# Nanobody edits at a helical surface of Cmr5

An arginine projecting from a loop, beside helices bearing both charged and hydrophobic side chains, distinguished the site on the CRISPR type III-B protein Cmr5.

Target sequence: MSKLAELFENEAIKDFGKALRRALRIGEDYSSLVELEYVESKEQFVEAIKRFLRRYETLAKKGYKGKPLTRPKETSLVELMRLVDEYGVKLVRSALISYTLVKGGEENE

Starting nanobody: QVQLVESGGGVVQTGDSLMLSCTVSGHPVEYLAIGWFRQTPRKQREFVAAISAFGIRTIYGNSVKGRFTVSRDNAKNMVYLRMNSLKPEDTAVYFCAVLKGFNDGGVGPDDVDYWGQGTQVTVSS

This is the structural model for those sequences.
Amino acid sequence: MSKLAELFENEAIKDFGKALRRALRIGEDYSSLVELEYVESKEQFVEAIKRFLRRYETLAKKGYKGKPLTRPKETSLVELMRLVDEYGVKLVRSALISYTLVKGGEENE
Amino acid sequence: QVQLVESGGGVVQTGDSLMLSCTVSGHPVEYLAIGWFRQTPRKQREFVAAISAFGIRTIYGNSVKGRFTVSRDNAKNMVYLRMNSLKPEDTAVYFCAVLKGFNDGGVGPDDVDYWGQGTQVTVSS
Repeated sequence: MSKLAELFENEAIKDFGKALRRALRIGEDYSSLVELEYVESKEQFVEAIKRFLRRYETLAKKGYKGKPLTRPKETSLVELMRLVDEYGVKLVRSALISYTLVKGGEENE
Repeated sequence: QVQLVESGGGVVQTGDSLMLSCTVSGHPVEYLAIGWFRQTPRKQREFVAAISAFGIRTIYGNSVKGRFTVSRDNAKNMVYLRMNSLKPEDTAVYFCAVLKGFNDGGVGPDDVDYWGQGTQVTVSS
């Protein structure tokens, strides 16, 4: 529980969680969350993130209401891989999914 | 610790092609964004090209667009800059660099995490 709470406050988790939230809300990208829910290895996690970033690139170029979408930082990707090594895939995927779904207040921000 | 070593520089003629290599150690290059910069005797580092993590995005400086290509070989942990149709104006020390990130607006030195040591390219008339 405390480790999940620590992950929820991590800047890389927030950065990717916000991007996943934008993809879900704007792009209706339910596939990225489904894929993340089922990853069990680092290799599967990397492939899920890679597929997400490919979908996100298309959406980010298109933009939303005349504004380009913010992409996750490259340093956040490096940190995300470190978190998987330290905390394990299941905890990191749970933090990402929880941040994406619980941060429903994104539309008010 | 990430280390970057450039190679493949040299003296060539106008119109020639040259390929620079950047050998990355200490981290899988697949997860890194890598940029190429160049520096003339006037000491300004100019952005040349960049490739994102996973190779999803590439961007090029306006002066090299259409002539230069950045690519990656994850198995060898290397990034390449293929330079075609070289001009005397391309004469510079070329650096590869690990980037913090980049966007469609371009990449500057403030976006660099780690620099390589550089390799000289000289294009004769």

Numbering is sequential along each chain, with no antibody scheme applied. That arginine, target R71, formed a salt bridge with binder D104. All structures and outcomes were computed from models of the interface, and none was measured. Each mutant was built on, and compared with, the best design so far, called the incumbent.

## 1. I56->Y + F102->Y

Computationally, this mutant bound far less favorably than the incumbent. Binder I56, in CDR2, had rested against target L53, R54 and E57, while F102 in CDR3 grazed target E74. The mutant could not be placed reliably, so crowding by the larger Y56 was only a conjecture.

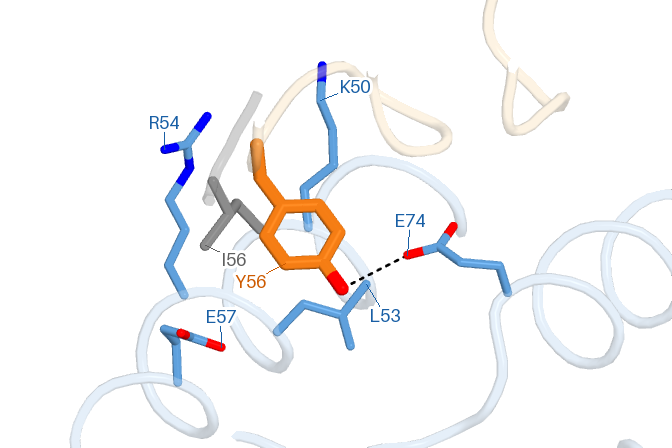
I56->Y near target L53, R54 and E57, with the old side chain gray, the new one orange and target residues blue. Dashes in these pictures mark polar contacts in a single prediction; the text goes by what most predictions agree on, which may be fewer bonds.

## 2. A33->V + G101->S + F102->Q

The predicted consequence for complex formation was a large loss. Binder A33, in CDR1, had sat against target E74, which G101 and F102 touched lightly. Valine may have needed more room than alanine, but no dependable binding mode emerged to show this.

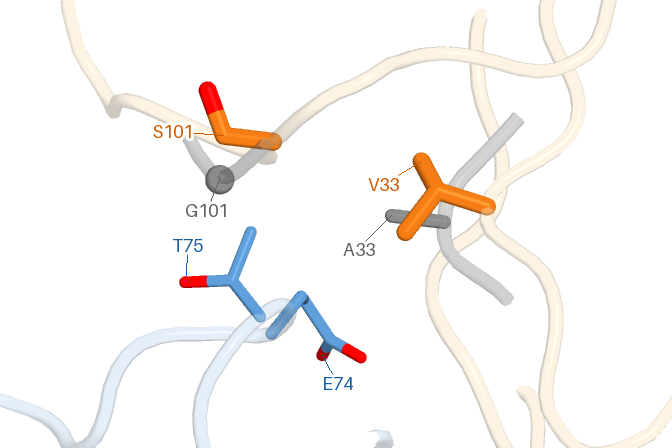
G101->S and A33->V near target E74 and T75.

## 3. L32->H + A33->P + F54->Y

Predicted binding dropped steeply. Binder L32 had brushed target V78, A33 had met target E74, and F54 in CDR2 had lain against target V46, K50, L53 and L77. Proline could have distorted CDR1, although the uncertain model singled out no edit.

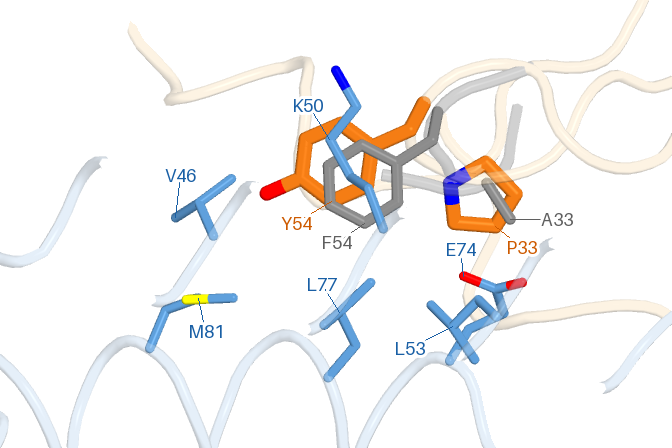
F54->Y and A33->P with target V46, K50, L53, E74 and L77.

## 4. A33->S + K100->R + D104->G

This mutant compared very poorly with the incumbent in modelled binding, and its placement was unresolved. Binder K100, in CDR3, had leaned on target T75 and made backbone hydrogen bonds with target E74 and T75. Arginine kept that position's charge, and serine added a hydroxyl near target E74. Glycine removed the carboxylate that paired with target R71, a plausible cost.

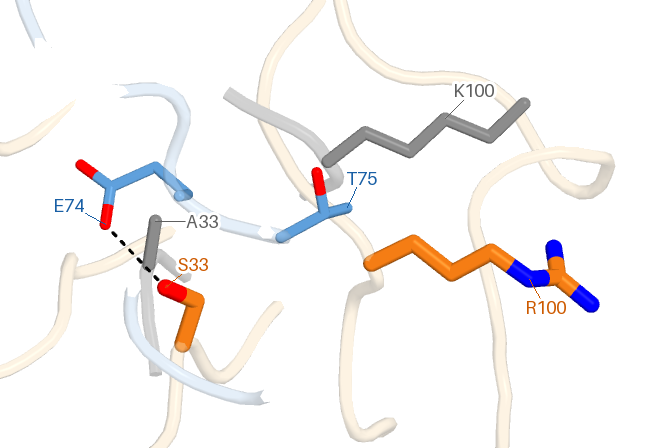
K100->R and A33->S beside target E74 and T75.

## 5. F54->L + R57->L

The computed effect on complex formation was a heavy loss, with no trustworthy arrangement of the chains. Binder R57, in CDR2, had contacted target E57 and R71, forming a salt bridge with the glutamate despite the like charge nearby. Leucine could not supply that bridge, and at binder position 54 it offered less surface than an aromatic ring.

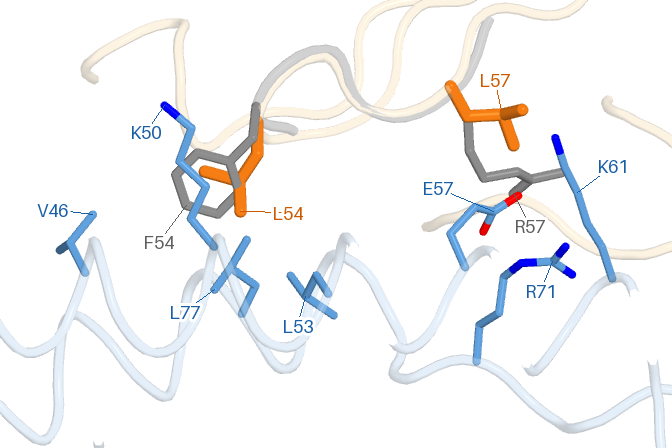
F54->L and R57->L laid onto the earlier design's pose, with target V46, L53, E57, R71 and L77.

## 6. L32->M + F54->D + G101->Y

Expected binding fell sharply, and the complex was too uncertain to interpret. Aspartate replaced the binder ring that had covered target V46, L53 and L77, where burying a charge would probably be costly. The other edits altered light contacts with target V78 and E74.

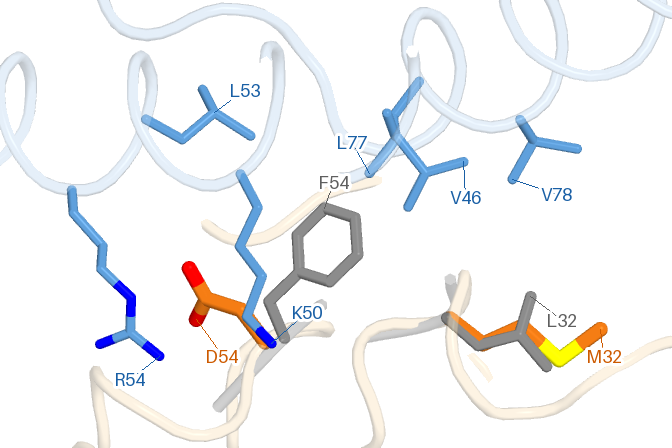
F54->D and L32->M overlaid on the earlier pose, with target V46, L53, L77 and V78.

## 7. I56->L + R57->N

Computationally, this mutant bound less favorably than the incumbent and had no reliable placement. Leucine shifted the branch point of the binder side chain facing target L53, R54 and E57. Asparagine, short and neutral, could not reproduce the salt bridge to target E57.

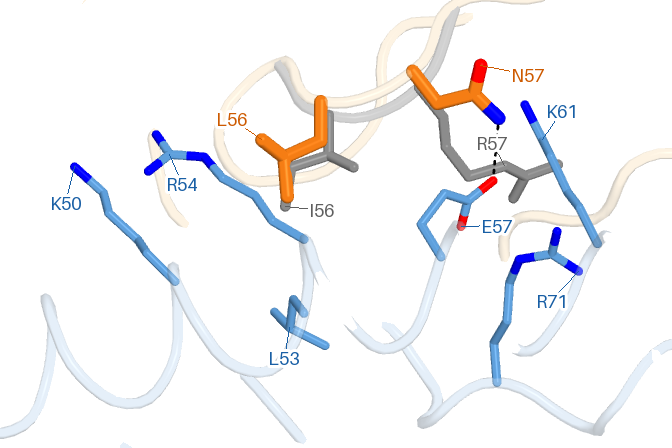
I56->L and R57->N near target L53, R54, E57 and R71.

## 8. F54->Y + G101->S

These edits made essentially no difference to predicted complex formation. Binder Y54 kept the contacts of phenylalanine with target V46, K50, L53 and L77, suggesting that the patch accepted either ring. Binder S101 reached target K73, and F102 settled more closely against target E74. The edits were not carried forward.

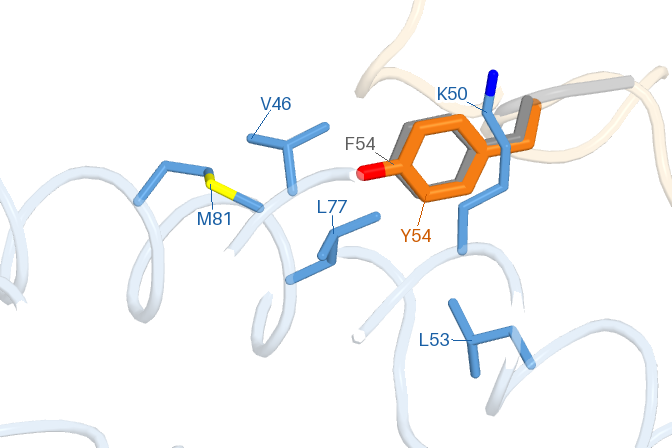
F54->Y among target V46, K50, L53 and L77.

## 9. Y31->F + S52->K + D104->F

Modelled binding dropped severely, leaving no credible docking. Binder Y31, in CDR1, had lain against target V46 and M81 and lost only its hydroxyl. Lysine added length and charge where binder S52 had skimmed target E74, and F104 could not form a salt bridge with target R71. The latter edits were the likelier liabilities.

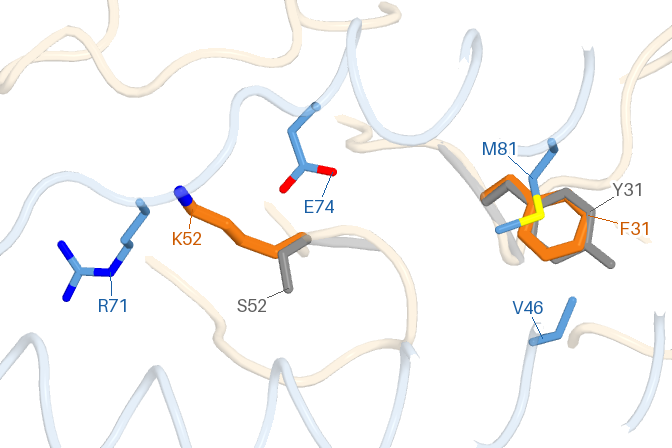
Y31->F and S52->K placed on the earlier pose, with target V46, E74 and M81.

## 10. F54->Y + R57->I

This mutant was predicted to bind much less favorably than the incumbent, and its orientation remained undetermined. Because binder Y54 had been tolerated in mutant 8, suspicion fell on isoleucine, which could not pair with the charge of target E57.

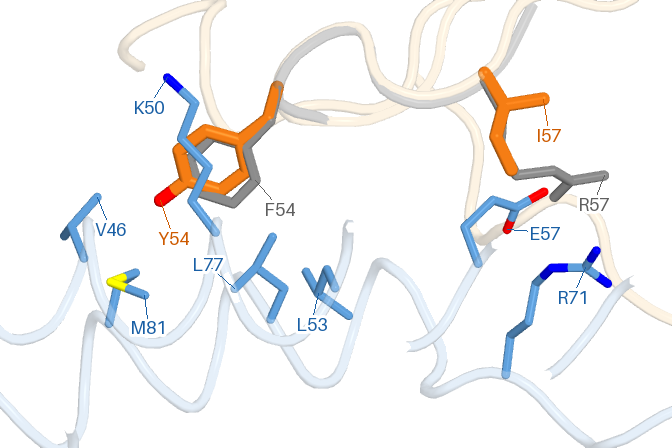
F54->Y and R57->I superimposed on the earlier pose, with target V46, L53, E57 and R71.

## 11. A53->D + I56->L + K100->D

The modelled consequence was a large loss in complex formation. Binder A53, in CDR2, had lightly touched target E74 and L77, and K100 also adjoined target E74. Both aspartates may have been repelled by that glutamate, while L56 reshaped the contact with target L53. No reliable structure was available to check either idea.

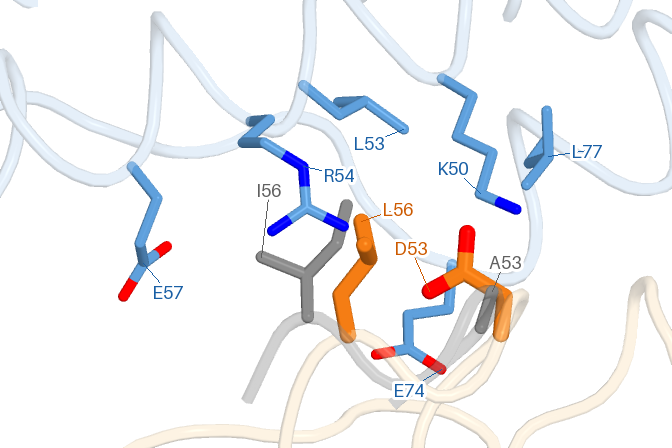
I56->L and A53->D near target L53, R54, E74 and L77.

## 12. E30->R + G101->D

Predicted binding rose substantially. Binder E30, in CDR1, had only grazed target K50, whereas R30 formed a salt bridge with target E43. Binder D101 lay loosely beside target K73 and E74, and F102 drew closer to that glutamate. Better charge matching was a reasonable explanation, though neither edit was tested alone. This mutant became the incumbent.

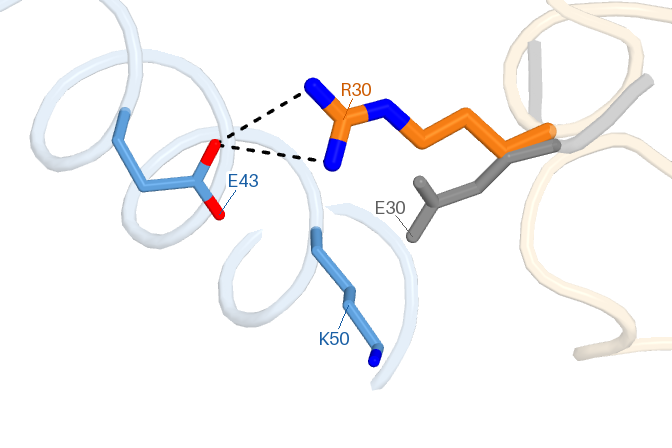
E30->R with target E43 and K50.

## 13. Y31->L + G55->S + G105->D

Computationally, this mutant bound more favorably than the incumbent and replaced it. Binder L31 traded the close contact of tyrosine with target V46 and M81 for a lighter touch spread over target V46, L77, V78 and M81. Binder positions 55 and 105 made no persistent contact before or after, and R30 lost its bridge to target E43. The contacts did not explain the gain.

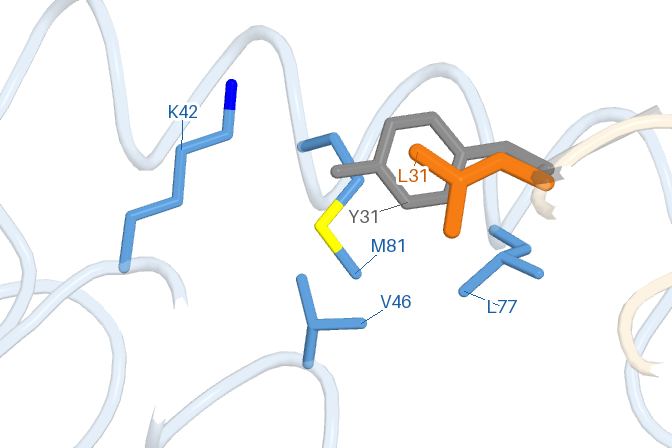
Y31->L near target V46, L77 and M81.

## 14. F102->I + P109->L

The computed result was a gain in complex formation, and both edits were kept. Binder I102 touched target E74 more lightly than phenylalanine had, and position 109 stayed out of steady contact. An effect on CDR3 shape was possible, but the contacts offered no explanation.

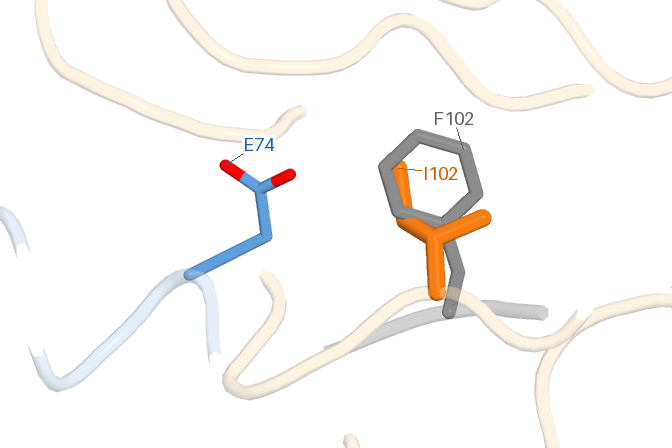
F102->I beside target E74.

## 15. A53->L + D104->G

Expected binding dropped steeply. Binder L53 retained the backbone hydrogen bond that A53 made to target E74 in the incumbent, and pressed against target E74 and L77. Binder L31 and I102 also moved closer to target M81 and E74, respectively.

However, binder G104 lost the bridge to target R71, and F54 lost contact with target L53. Binder R30 gave up the incumbent's bridge to target E47, along with its proximity to target K50. The added hydrophobic contact apparently did not compensate.

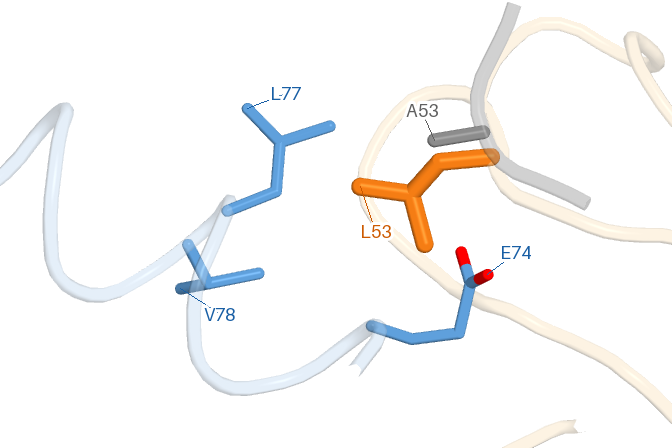
A53->L with target E74, L77 and V78.

## 16. R57->V + L99->V + K100->G

This mutant bound far less favorably than the incumbent in the computation. Binder V57 still touched target E57 but lost the salt bridge and the contact with target R71. Binder G100 preserved the backbone hydrogen bonds but no longer leaned on target T75, and V99 grazed target E74 as leucine had. The backbone bonds evidently could not offset these side-chain losses.

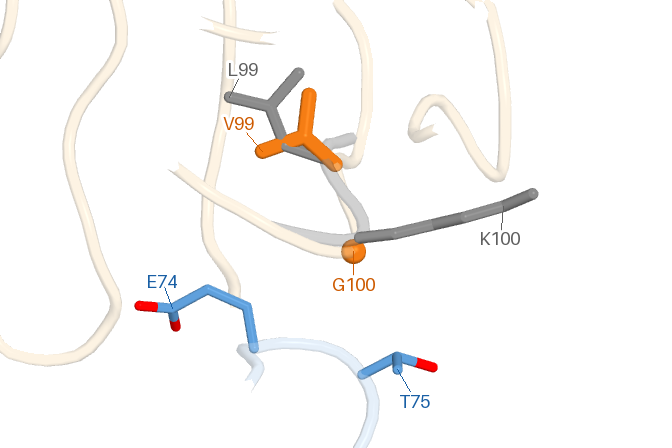
K100->G and L99->V near target E74 and T75.

## 17. F54->P + D113->G

The predicted effect on complex formation was a large loss, with no dependable binding mode. Proline removed the binder's aromatic contact with target V46, K50, L53 and L77 and may have bent CDR2. Binder D113, in CDR3, had only brushed target T75.

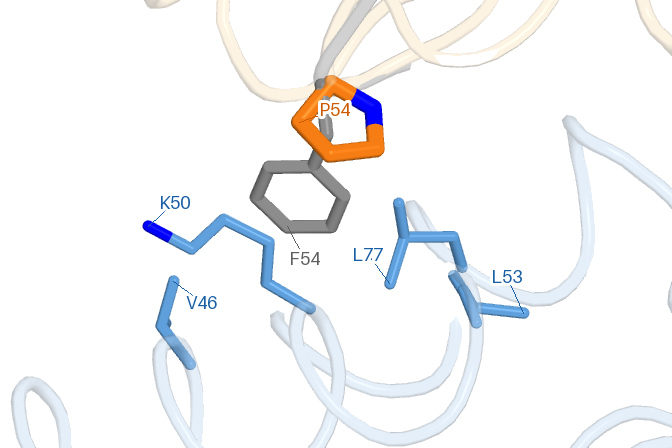
F54->P laid onto the earlier pose, with target V46, K50, L53 and L77.

## The final design and what the target favored

Mutant 14 was the best overall, with a confidently modelled interface and far better predicted binding than the start. It carried E30->R + Y31->L + G55->S + G101->D + F102->I + G105->D + P109->L.

Final sequence: QVQLVESGGGVVQTGDSLMLSCTVSGHPVRLLAIGWFRQTPRKQREFVAAISAFSIRTIYGNSVKGRFTVSRDNAKNMVYLRMNSLKPEDTAVYFCAVLKDINDDGVGLDDVDYWGQGTQVTVSS

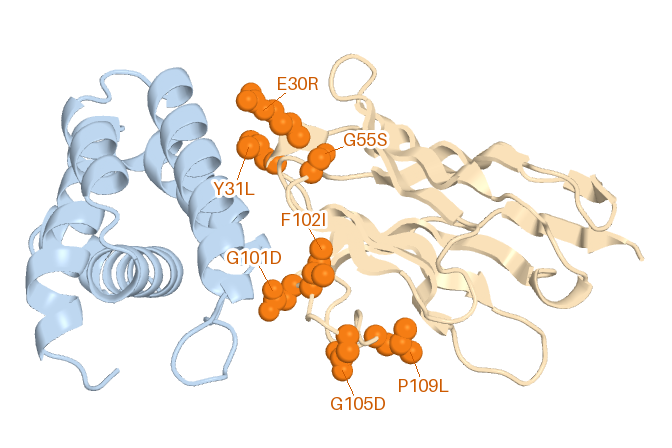
The whole final complex, with the target pale blue, the binder pale orange and side chains differing from the start as orange spheres.

The predictions favored an aromatic ring at binder position 54, over target V46, K50, L53 and L77, with isoleucine beside it at 56. They favored complementary charges around this patch: binder R57 with target E57, D104 with target R71, R30 with target E47 or E43, and D101 against target K73. Near target E74 and T75, they favored small side chains at binder positions 33 and 53, and K100 with its backbone hydrogen bonds and side-chain contact.

Every mutant that replaced binder A33, A53, I56, R57, K100 or D104, or made position 54 nonaromatic, was predicted to bind worse. Because edits always came in groups, these were patterns rather than isolated effects. They argued against removing the salt bridges to target E57 and R71, or trading the aromatic ring for a charged or smaller side chain.